An antibody Fv against an Acetobacter HTH cro/C1-type domain-containing protein

The binder covers a largely polar, helical surface of this Acetobacter HTH cro/C1-type domain-containing protein, along with a short connecting loop. All structures are computed, and each gain, loss or tie in binding is a computational judgement, not a measurement.

Target: MTPDDIKTARQKAGLTQQESADMMRVHLRTWQKWEYGKREMSLGLLEMFLILSREPNVSNDHAADLERETE

Starting Fv: VH: QVQLVQSGAEVKKPGASVKVSCKASGYNVTLYAIHWVRQAPGQGLEWIGKIFDKNNMIHFNQKFEDRATLTVDRSTSTVYMELSSLRSEDTAVYYCAKSQGAHLAYWGQGTTVTVSS VL: DIQMTQSPSSLSASVGDRVTITCRTSGNVDNELAWYQQKPGKAPKLLIYNANKLQDAVPSRFSGSGSGTDYTLTISSLQPEDFATYYCQHYPLNPLTFGGGTKVEIK

Computed backbone of the complex, before any changes:
Amino acid sequence: MTPDDIKTARQKAGLTQQESADMMRVHLRTWQKWEYGKREMSLGLLEMFLILSREPNVSNDHAADLERETE
Amino acid sequence: QVQLVQSGAEVKKPGASVKVSCKASGYNVTLYAIHWVRQAPGQGLEWIGKIFDKNNMIHFNQKFEDRATLTVDRSTSTVYMELSSLRSEDTAVYYCAKSQGAHLAYWGQGTTVTVSS
Amino acid sequence: DIQMTQSPSSLSASVGDRVTITCRTSGNVDNELAWYQQKPGKAPKLLIYNANKLQDAVPSRFSGSGSGTDYTLTISSLQPEDFATYYCQHYPLNPLTFGGGTKVEIK
Repeated sequence: MTPDDIKTARQKAGLTQQESADMMRVHLRTWQKWEYGKREMSLGLLEMFLILSREPNVSNDHAADLERETE
Repeated sequence: QVQLVQSGAEVKKPGASVKVSCKASGYNVTLYAIHWVRQAPGQGLEWIGKIFDKNNMIHFNQKFEDRATLTVDRSTSTVYMELSSLRSEDTAVYYCAKSQGAHLAYWGQGTTVTVSS
Repeated sequence: DIQMTQSPSSLSASVGDRVTITCRTSGNVDNELAWYQQKPGKAPKLLIYNANKLQDAVPSRFSGSGSGTDYTLTISSLQPEDFATYYCQHYPLNPLTFGGGTKVEIK
């Protein structure tokens, strides 16, 4: 995923970098490395972010529930 | 057309609390964050915090975390900011603002809060 | 916390002048920076978001530029209605912070 795709997804969700990192249960610096192109973010991780940002109240469940909820 | 209409001016004594309302119209108040920003007389803008109902998210500037409360009444599309333990330094105009993404595109008219000893 | 340093704090200019206001951030905000105009007794008005995007209904004489930690608001030909205070603000990080403001006065 490109850094621009990641930034655009976060901006459309209306979240700060810290809020997005917290949602993904990663450190702020990890999220920033994804957004700044210092580390590659997998398609699966970006898809998980998109699902969590649409339905944040189900965020306590991880990859298994993510696959069930991808639409 | 997005419109944010705030409650009227307040005069309070030190130690009291104030609750300022921000009634949103022209959009679904639960889907965008409402931010609170204040401005003391002759001073710049200071971010207080935000409420983002869709994400169950309330965040504060650490300076206000112990004294500020943000709530939403979905039935009236109204957001409330309450600031407790008021001091003279809290005298300011308090604004609500709607985010567009993360930037503050629409602003209320402001509510003057005066804390006089 | 990201500190926002605006300069100058005030300036005097004539109608028709090109005005440049700068905003320096203490850390990278990666173009997530907005500019607001505020007139006395009024709420701030968004002019520019994402460093260089013009908000709807804002005149094209306003423009934004910069990247990383250094950002600029430019008014290409100052008009009488542009005498106001201008604020920069970042938004990718918590807490959101504003610059100290730049007051633009008529000469």

Numbering runs sequentially along each chain. Binder residues are marked VH or VL; all others belong to the target.

At the start, CDR-H2 meets target Gly14, Leu15 and Glu19, with VH Lys50 forming a salt bridge to Glu19. CDR-L1 faces Lys7, Arg10, Gln11, Glu35 and Tyr36, while CDR-L3 lies against Thr16, Gln17 and Leu28.

Round 1. After VL L93Y, predicted affinity for the target is lower. VL Leu93 in CDR-L3 packs against Gln17 and Leu28, whereas tyrosine only grazes Thr16, Gln17, Gln32 and Tyr36. The ring probably fits less well than the branched aliphatic side chain. The starting design remains the current lead.

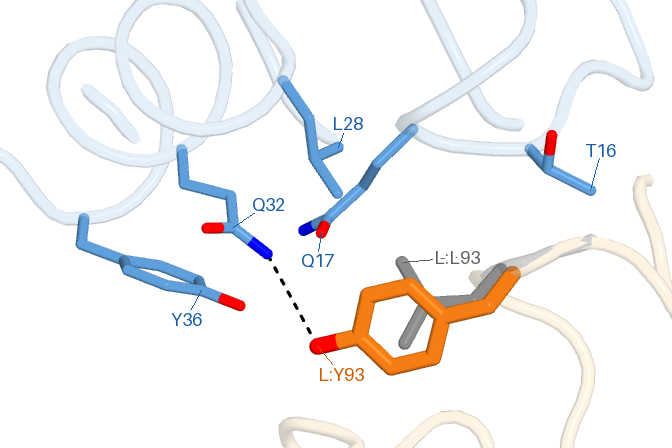
VL L93Y near target Gln17, Leu28 and Tyr36, with the old binder laid onto the new pose (old side chain gray, new orange, target blue). In every panel, a dashed line is a polar contact in that particular model; some don't hold up in repeat predictions, and the text doesn't count them.

Round 2. What VH K50S + VL N28D + VL N50L does is sharply reduce predicted binding. No reliable pose emerges. Serine cannot reproduce the VH Lys50 salt bridge to Glu19, nor leucine the VL Asn50 hydrogen bond to Gln11; VL Asn28 only brushed Tyr36. Either lost bond could be responsible, and the set is dropped.

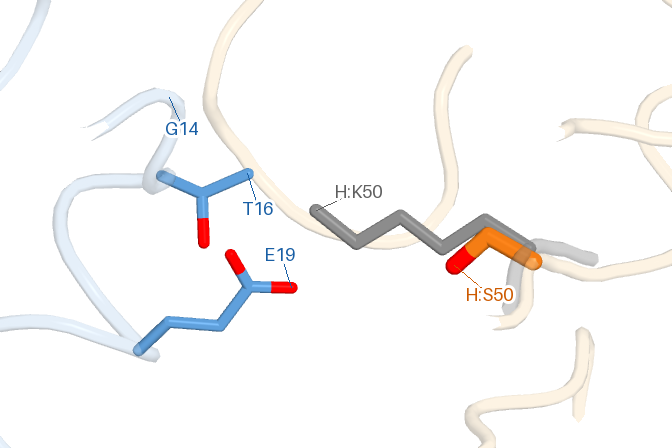
VH K50S near target Gly14, Thr16 and Glu19, with the variant laid onto the earlier pose.

Round 3. Should VH N55H + VH A102G be adopted, the target is expected to be held more tightly. In CDR-H2, histidine packs against Leu15, Ser53 and Pro56, which asparagine scarcely reached. VH position 102 makes no lasting contact before or after. The added packing is a plausible cause, though neither mutation is tested alone. This becomes the current lead.

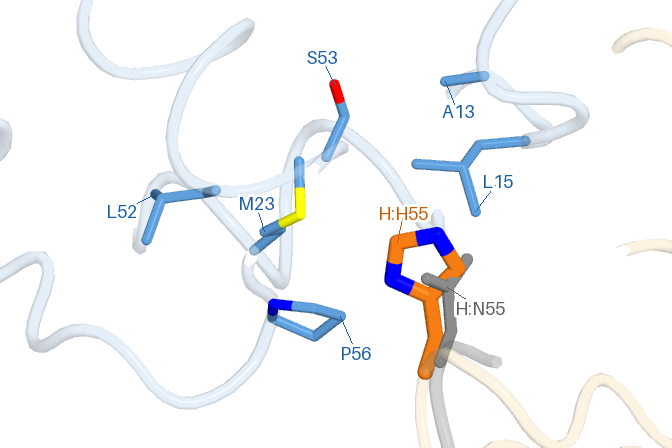
VH N55H among target Leu15, Met23, Ser53 and Pro56.

Round 4. The predicted outcome of VL N31L + VL N50D + VL Y91I for target engagement is a loss. VL Asp50 keeps the hydrogen bond to Gln11, and VL positions 31 and 91 stay marginal, so local contacts explain little. Elsewhere, VH His55 loses its packing on Leu15 and Pro56. The current lead stands.

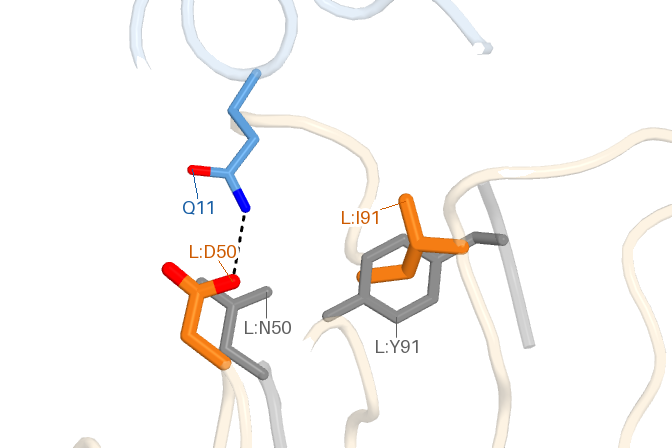
VL N50D + VL Y91I with target Gln11.

Round 5. VH G101D + VL P92R makes the Fv bind worse in the model. VH Asp101 in CDR-H3 adds packing on Gln11. VL Arg92 keeps the backbone bond to Gln17, adds another hydrogen bond there and reaches Tyr36, but brings positive charge near Arg10. That repulsion, or VH His55 leaving Leu15 and Pro56, may outweigh the gains. Neither mutation is kept.

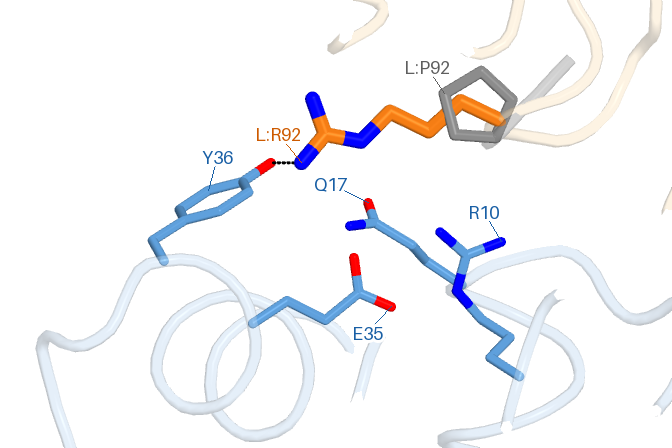
VL P92R near target Arg10, Gln17, Glu35 and Tyr36.

Round 6. After VH G101E + VL E32D + VL P92N, predicted affinity is higher. VH Glu101 packs on Gln11 and Lys12 and forms a salt bridge with Lys12, which the shorter aspartate did not. VL Asp32 gives up glutamate's Gln11 contacts but pairs with Lys7 as well as Arg10. VL Asn92 preserves the Gln17 contacts. Better charge pairing may explain the gain, despite some lost CDR-H2 packing. All three enter the current lead.

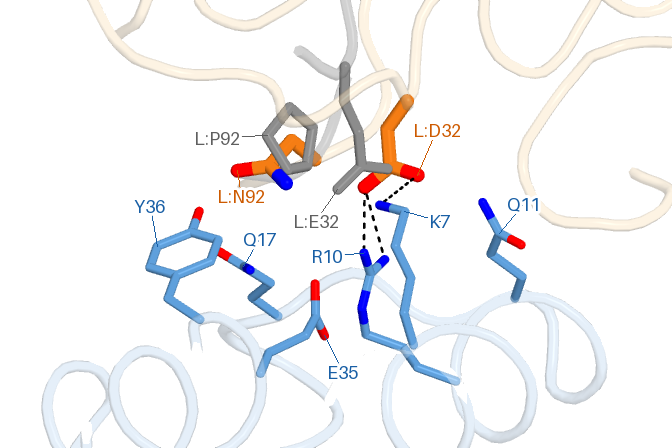
VL E32D + VL P92N near target Lys7, Arg10, Gln11 and Gln17.

Round 7. VH L31T + VL N28D + VL Y91R reduces predicted binding. The first two mutations alter no contact. Unlike the peripheral tyrosine, VL Arg91 packs on Gln11 and bonds to its backbone, but it sits near the like-charged Arg10. VH Glu101 also loses its Gln11 packing and Lys12 salt bridge, probably a poor exchange. The set is dropped.

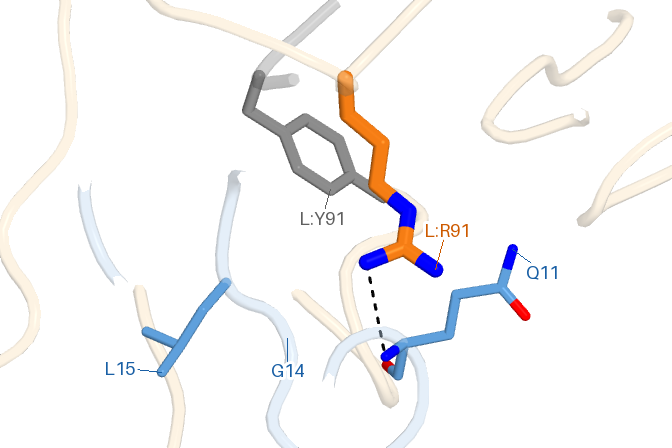
VL Y91R near target Gln11, Gly14 and Leu15.

Round 8. Should VL L93F be adopted, the target is expected to be held far more weakly. Packing on Leu28 gives way to glancing contacts with Thr16, Gln17 and Gln32, and VL Asn94 loses a hydrogen bond to Thr16. Phenylalanine lacks tyrosine's hydroxyl yet also loses, which points to ring shape as the problem. Leucine stays.

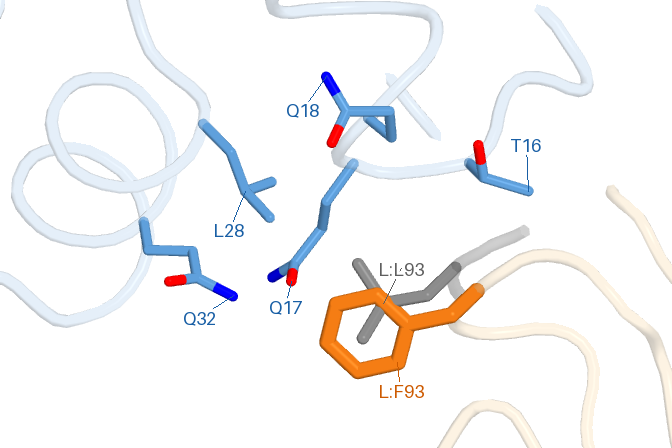
VL L93F near target Thr16, Gln17, Leu28 and Gln32.

Round 9. The computed outcome of VH Y27L + VL N28T is a loss of binding. VL Thr28 packs more closely on Tyr36, and VL Asn50 gains a bond to Gln11, while VL Asn94 loses its bond to Thr16. VH position 27 in CDR-H1 stays off the target. These contacts do not clearly explain the result, and neither mutation is kept.

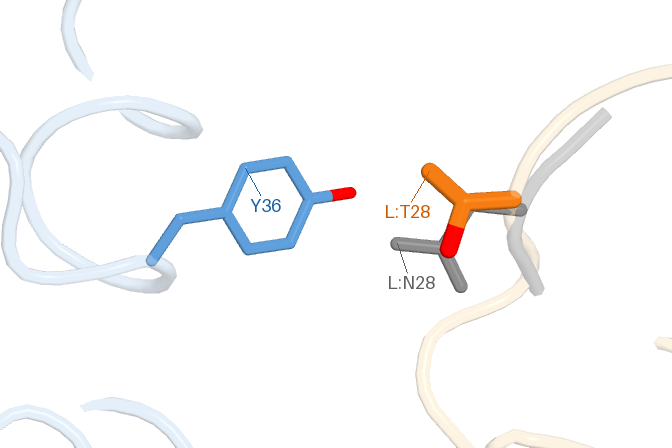
VL N28T beside target Tyr36.

Round 10. VH L31Y + VH G102H + VL N92Y makes the Fv bind far worse in the model. VH Tyr31 makes no lasting contact. VH His102 packs on Gln11, Gly14 and Leu15 and bonds to their stretch of backbone, while VL Tyr92 adds hydrogen bonds to Gln17 and Tyr36. However, VL Asp30 leaves Tyr36 and VL Asn94 loses its Thr16 bond. The larger side chains may crowd the interface. The current lead stands.

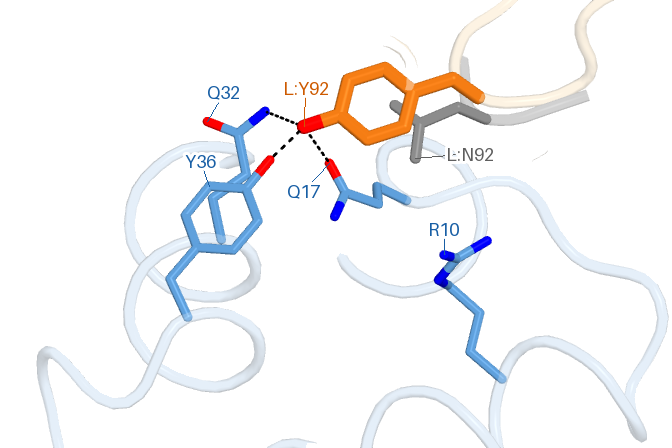
VL N92Y near target Arg10, Gln17, Gln32 and Tyr36.

Round 11. After VL D30N, predicted affinity is higher. In CDR-L1, aspartate formed a salt bridge with Lys7 but lay near the negative Glu35. Asparagine keeps the backbone bond to Lys7, packs on Lys7 and Tyr36, and hydrogen-bonds to Glu35. Turning repulsion into a bond apparently outweighs the lost salt bridge. VL Asn28 now packs on Tyr36 too. The VL Asn94 bond to Thr16 disappears here as well, so it seems dispensable. This becomes the current lead.

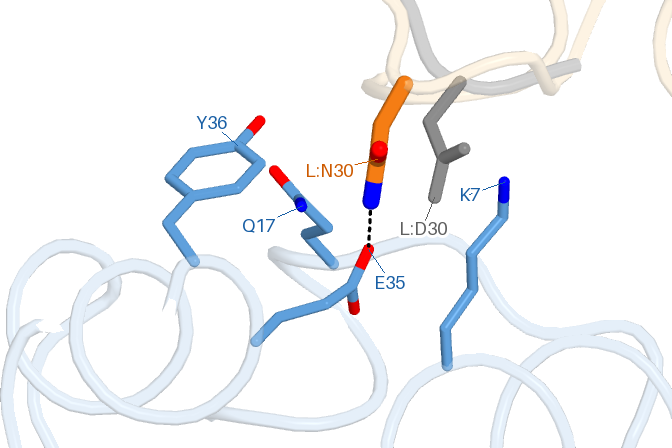
VL D30N near target Lys7, Glu35 and Tyr36.

Round 12. VL Q55E leaves predicted binding about as it was. Neither side chain at this CDR-L2 position steadily touches the target, so the new charge seems to have no partner. It is not carried forward.

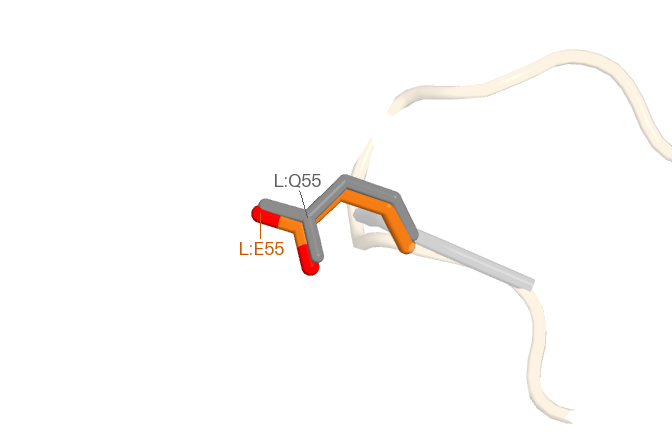
VL Q55E, with no target residue close enough to draw.

Round 13. Should VH Y27N + VH N28K + VL N28G be adopted, a weaker hold is predicted. Both VH positions remain without steady contact, and glycine removes the VL Asn28 packing on Tyr36. The pose shifts, and CDR-H2 loses contacts with Leu15, Glu19 and Ser53. Which mutation drives the shift is unclear, and all are dropped.

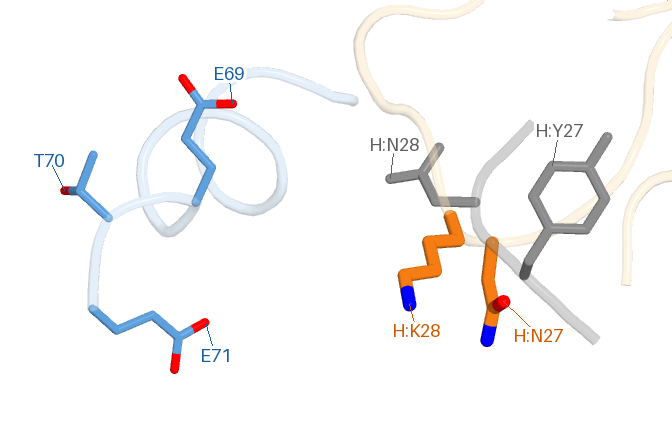
VH Y27N + VH N28K with target Glu69, Thr70 and Glu71.

Round 14. The modelled outcome of VH K54T + VL N92H is a loss of binding. VH Lys54 bonded to the backbones of Ser53 and Asn57; threonine instead packs on Pro56. VL His92 adds bonds to Gln17 and Tyr36, but VL Asn94 loses one to Glu19. Losing the CDR-H2 anchor may be the larger effect. The current lead stands.

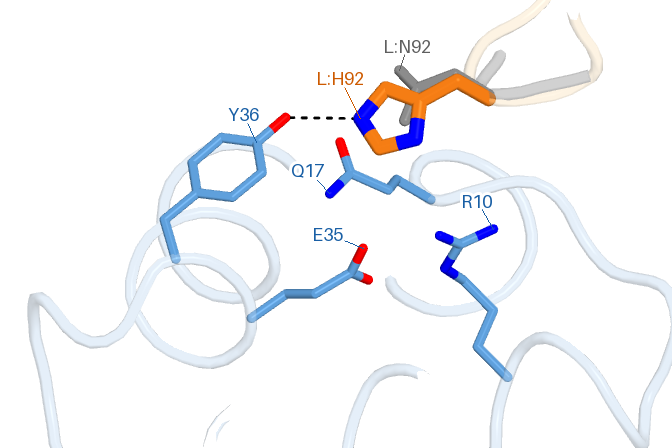
VL N92H near target Arg10, Gln17, Glu35 and Tyr36.

Round 15. VH M57I + VL K53S makes no clear difference to predicted binding. VH Ile57 keeps methionine's packing on Glu19 but not Leu15, and VL position 53 stays off the target. VL Asp32 trades a Gln11 bond for a Lys7 salt bridge, and VH Lys54 packs on Arg54. These changes seem to balance, and neither mutation is kept.

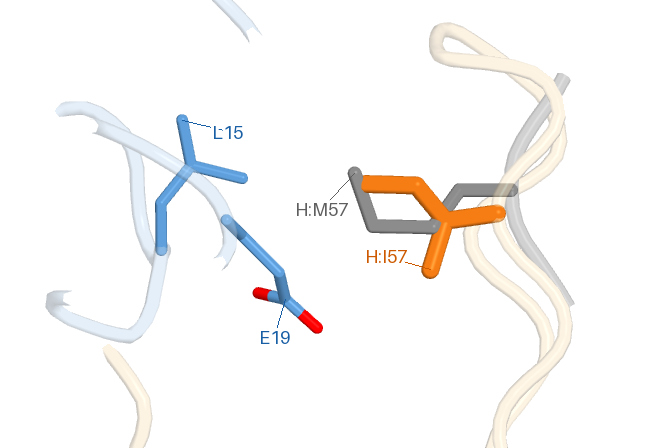
VH M57I beside target Leu15 and Glu19.

Round 16. After VH L31Y + VH F52I + VL N92D, predicted affinity is far lower. The complex cannot be placed with confidence. VH Phe52 had packed on Leu15 and VL Asn92 on Gln17, while VH Leu31 made no steady contact. Losing the aromatic ring or adding a charge could each be costly, but the cause is unresolved. The set is dropped.

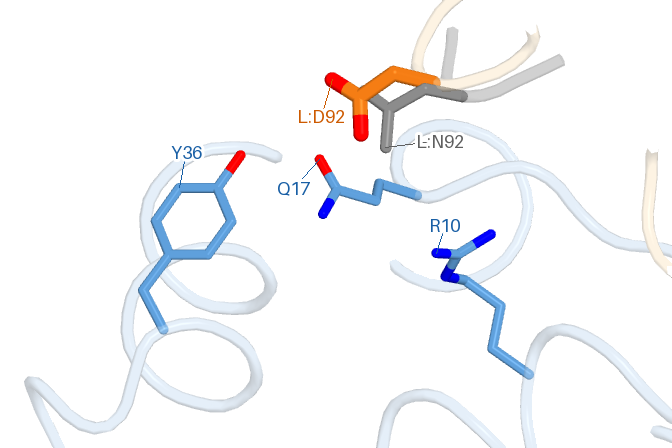
VL N92D near target Arg10, Gln17 and Tyr36.

Round 17. VH M57I alone leaves predicted binding essentially unchanged. Again Leu15 packing is lost, Glu19 packing persists and VH Lys54 meets Arg54. Either hydrophobic side chain appears to suffice, and methionine stays.

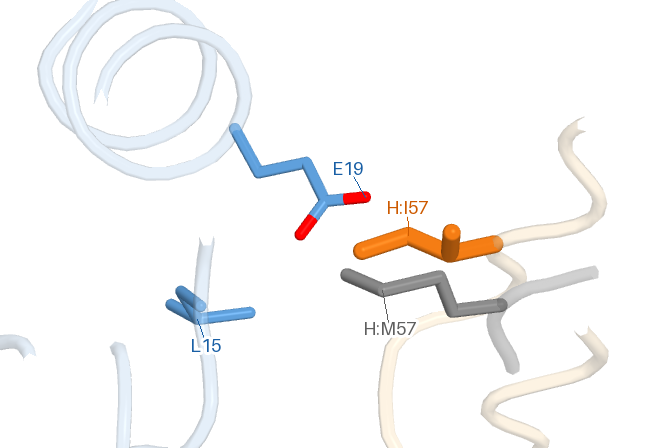
VH M57I as a single mutation, beside target Leu15 and Glu19.

Round 18. Should VH H103Y be adopted, the target is expected to be held about equally tightly. Neither ring at this CDR-H3 position steadily contacts the target, which probably explains the tie. Histidine stays.

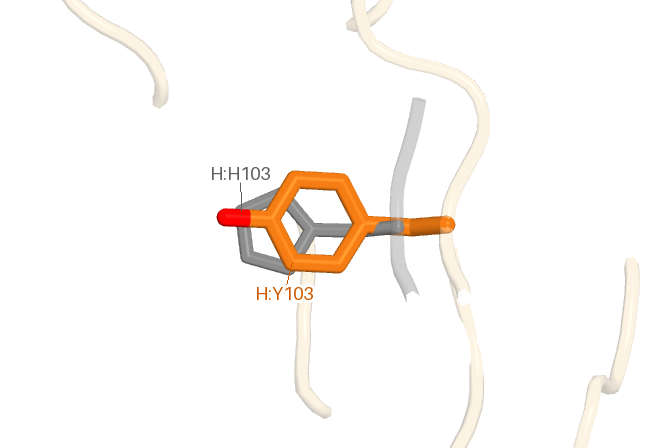
VH H103Y, with no target residue close enough to draw.

The best design is that of round 11, carrying VH N55H + G101E + A102G and VL D30N + E32D + P92N. It has a confidently modelled interface and is predicted to bind far better than the start.

Final Fv: VH: QVQLVQSGAEVKKPGASVKVSCKASGYNVTLYAIHWVRQAPGQGLEWIGKIFDKHNMIHFNQKFEDRATLTVDRSTSTVYMELSSLRSEDTAVYYCAKSQEGHLAYWGQGTTVTVSS VL: DIQMTQSPSSLSASVGDRVTITCRTSGNVNNDLAWYQQKPGKAPKLLIYNANKLQDAVPSRFSGSGSGTDYTLTISSLQPEDFATYYCQHYNLNPLTFGGGTKVEIK

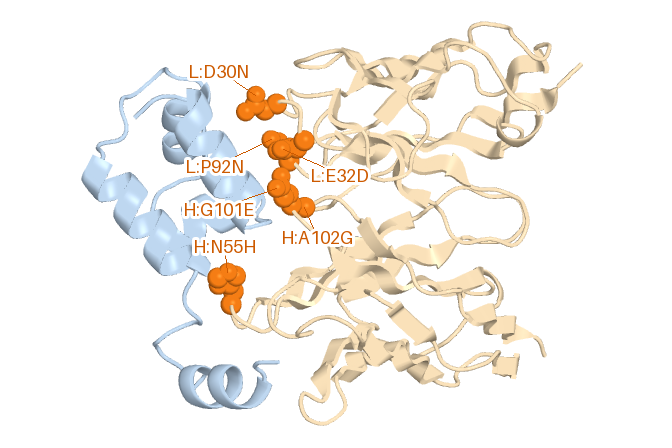
The final complex, with the target pale blue, the binder pale orange and side chains that differ from the start as orange spheres.

The clearest preferences in the predictions, each from single mutations, are leucine at VL 93 against target Leu28 and a neutral amide at VL 30 between Lys7 and Glu35. Evidence from combined mutations also favors glutamate at VH 101 for Lys12, aspartate at VL 32 for Arg10, asparagine at VL 92 along Gln17, and histidine at VH 55 against Met23 and Ser53. The favored designs retain VH Lys50 and VH His59 at Glu19, VH Phe52 on Leu15 and VH Lys54 along the Ser53 and Asn57 backbones. VH 57 accepts methionine or isoleucine.

The predictions disfavor aromatic rings at VL 93 and, less certainly, arginine near Arg10 or bulky side chains at VL 92 and VH 102. On this surface of mixed charge, extra contacts alone do not ensure a predicted gain: a side chain has to suit its neighboring charges and leave the existing anchors in place.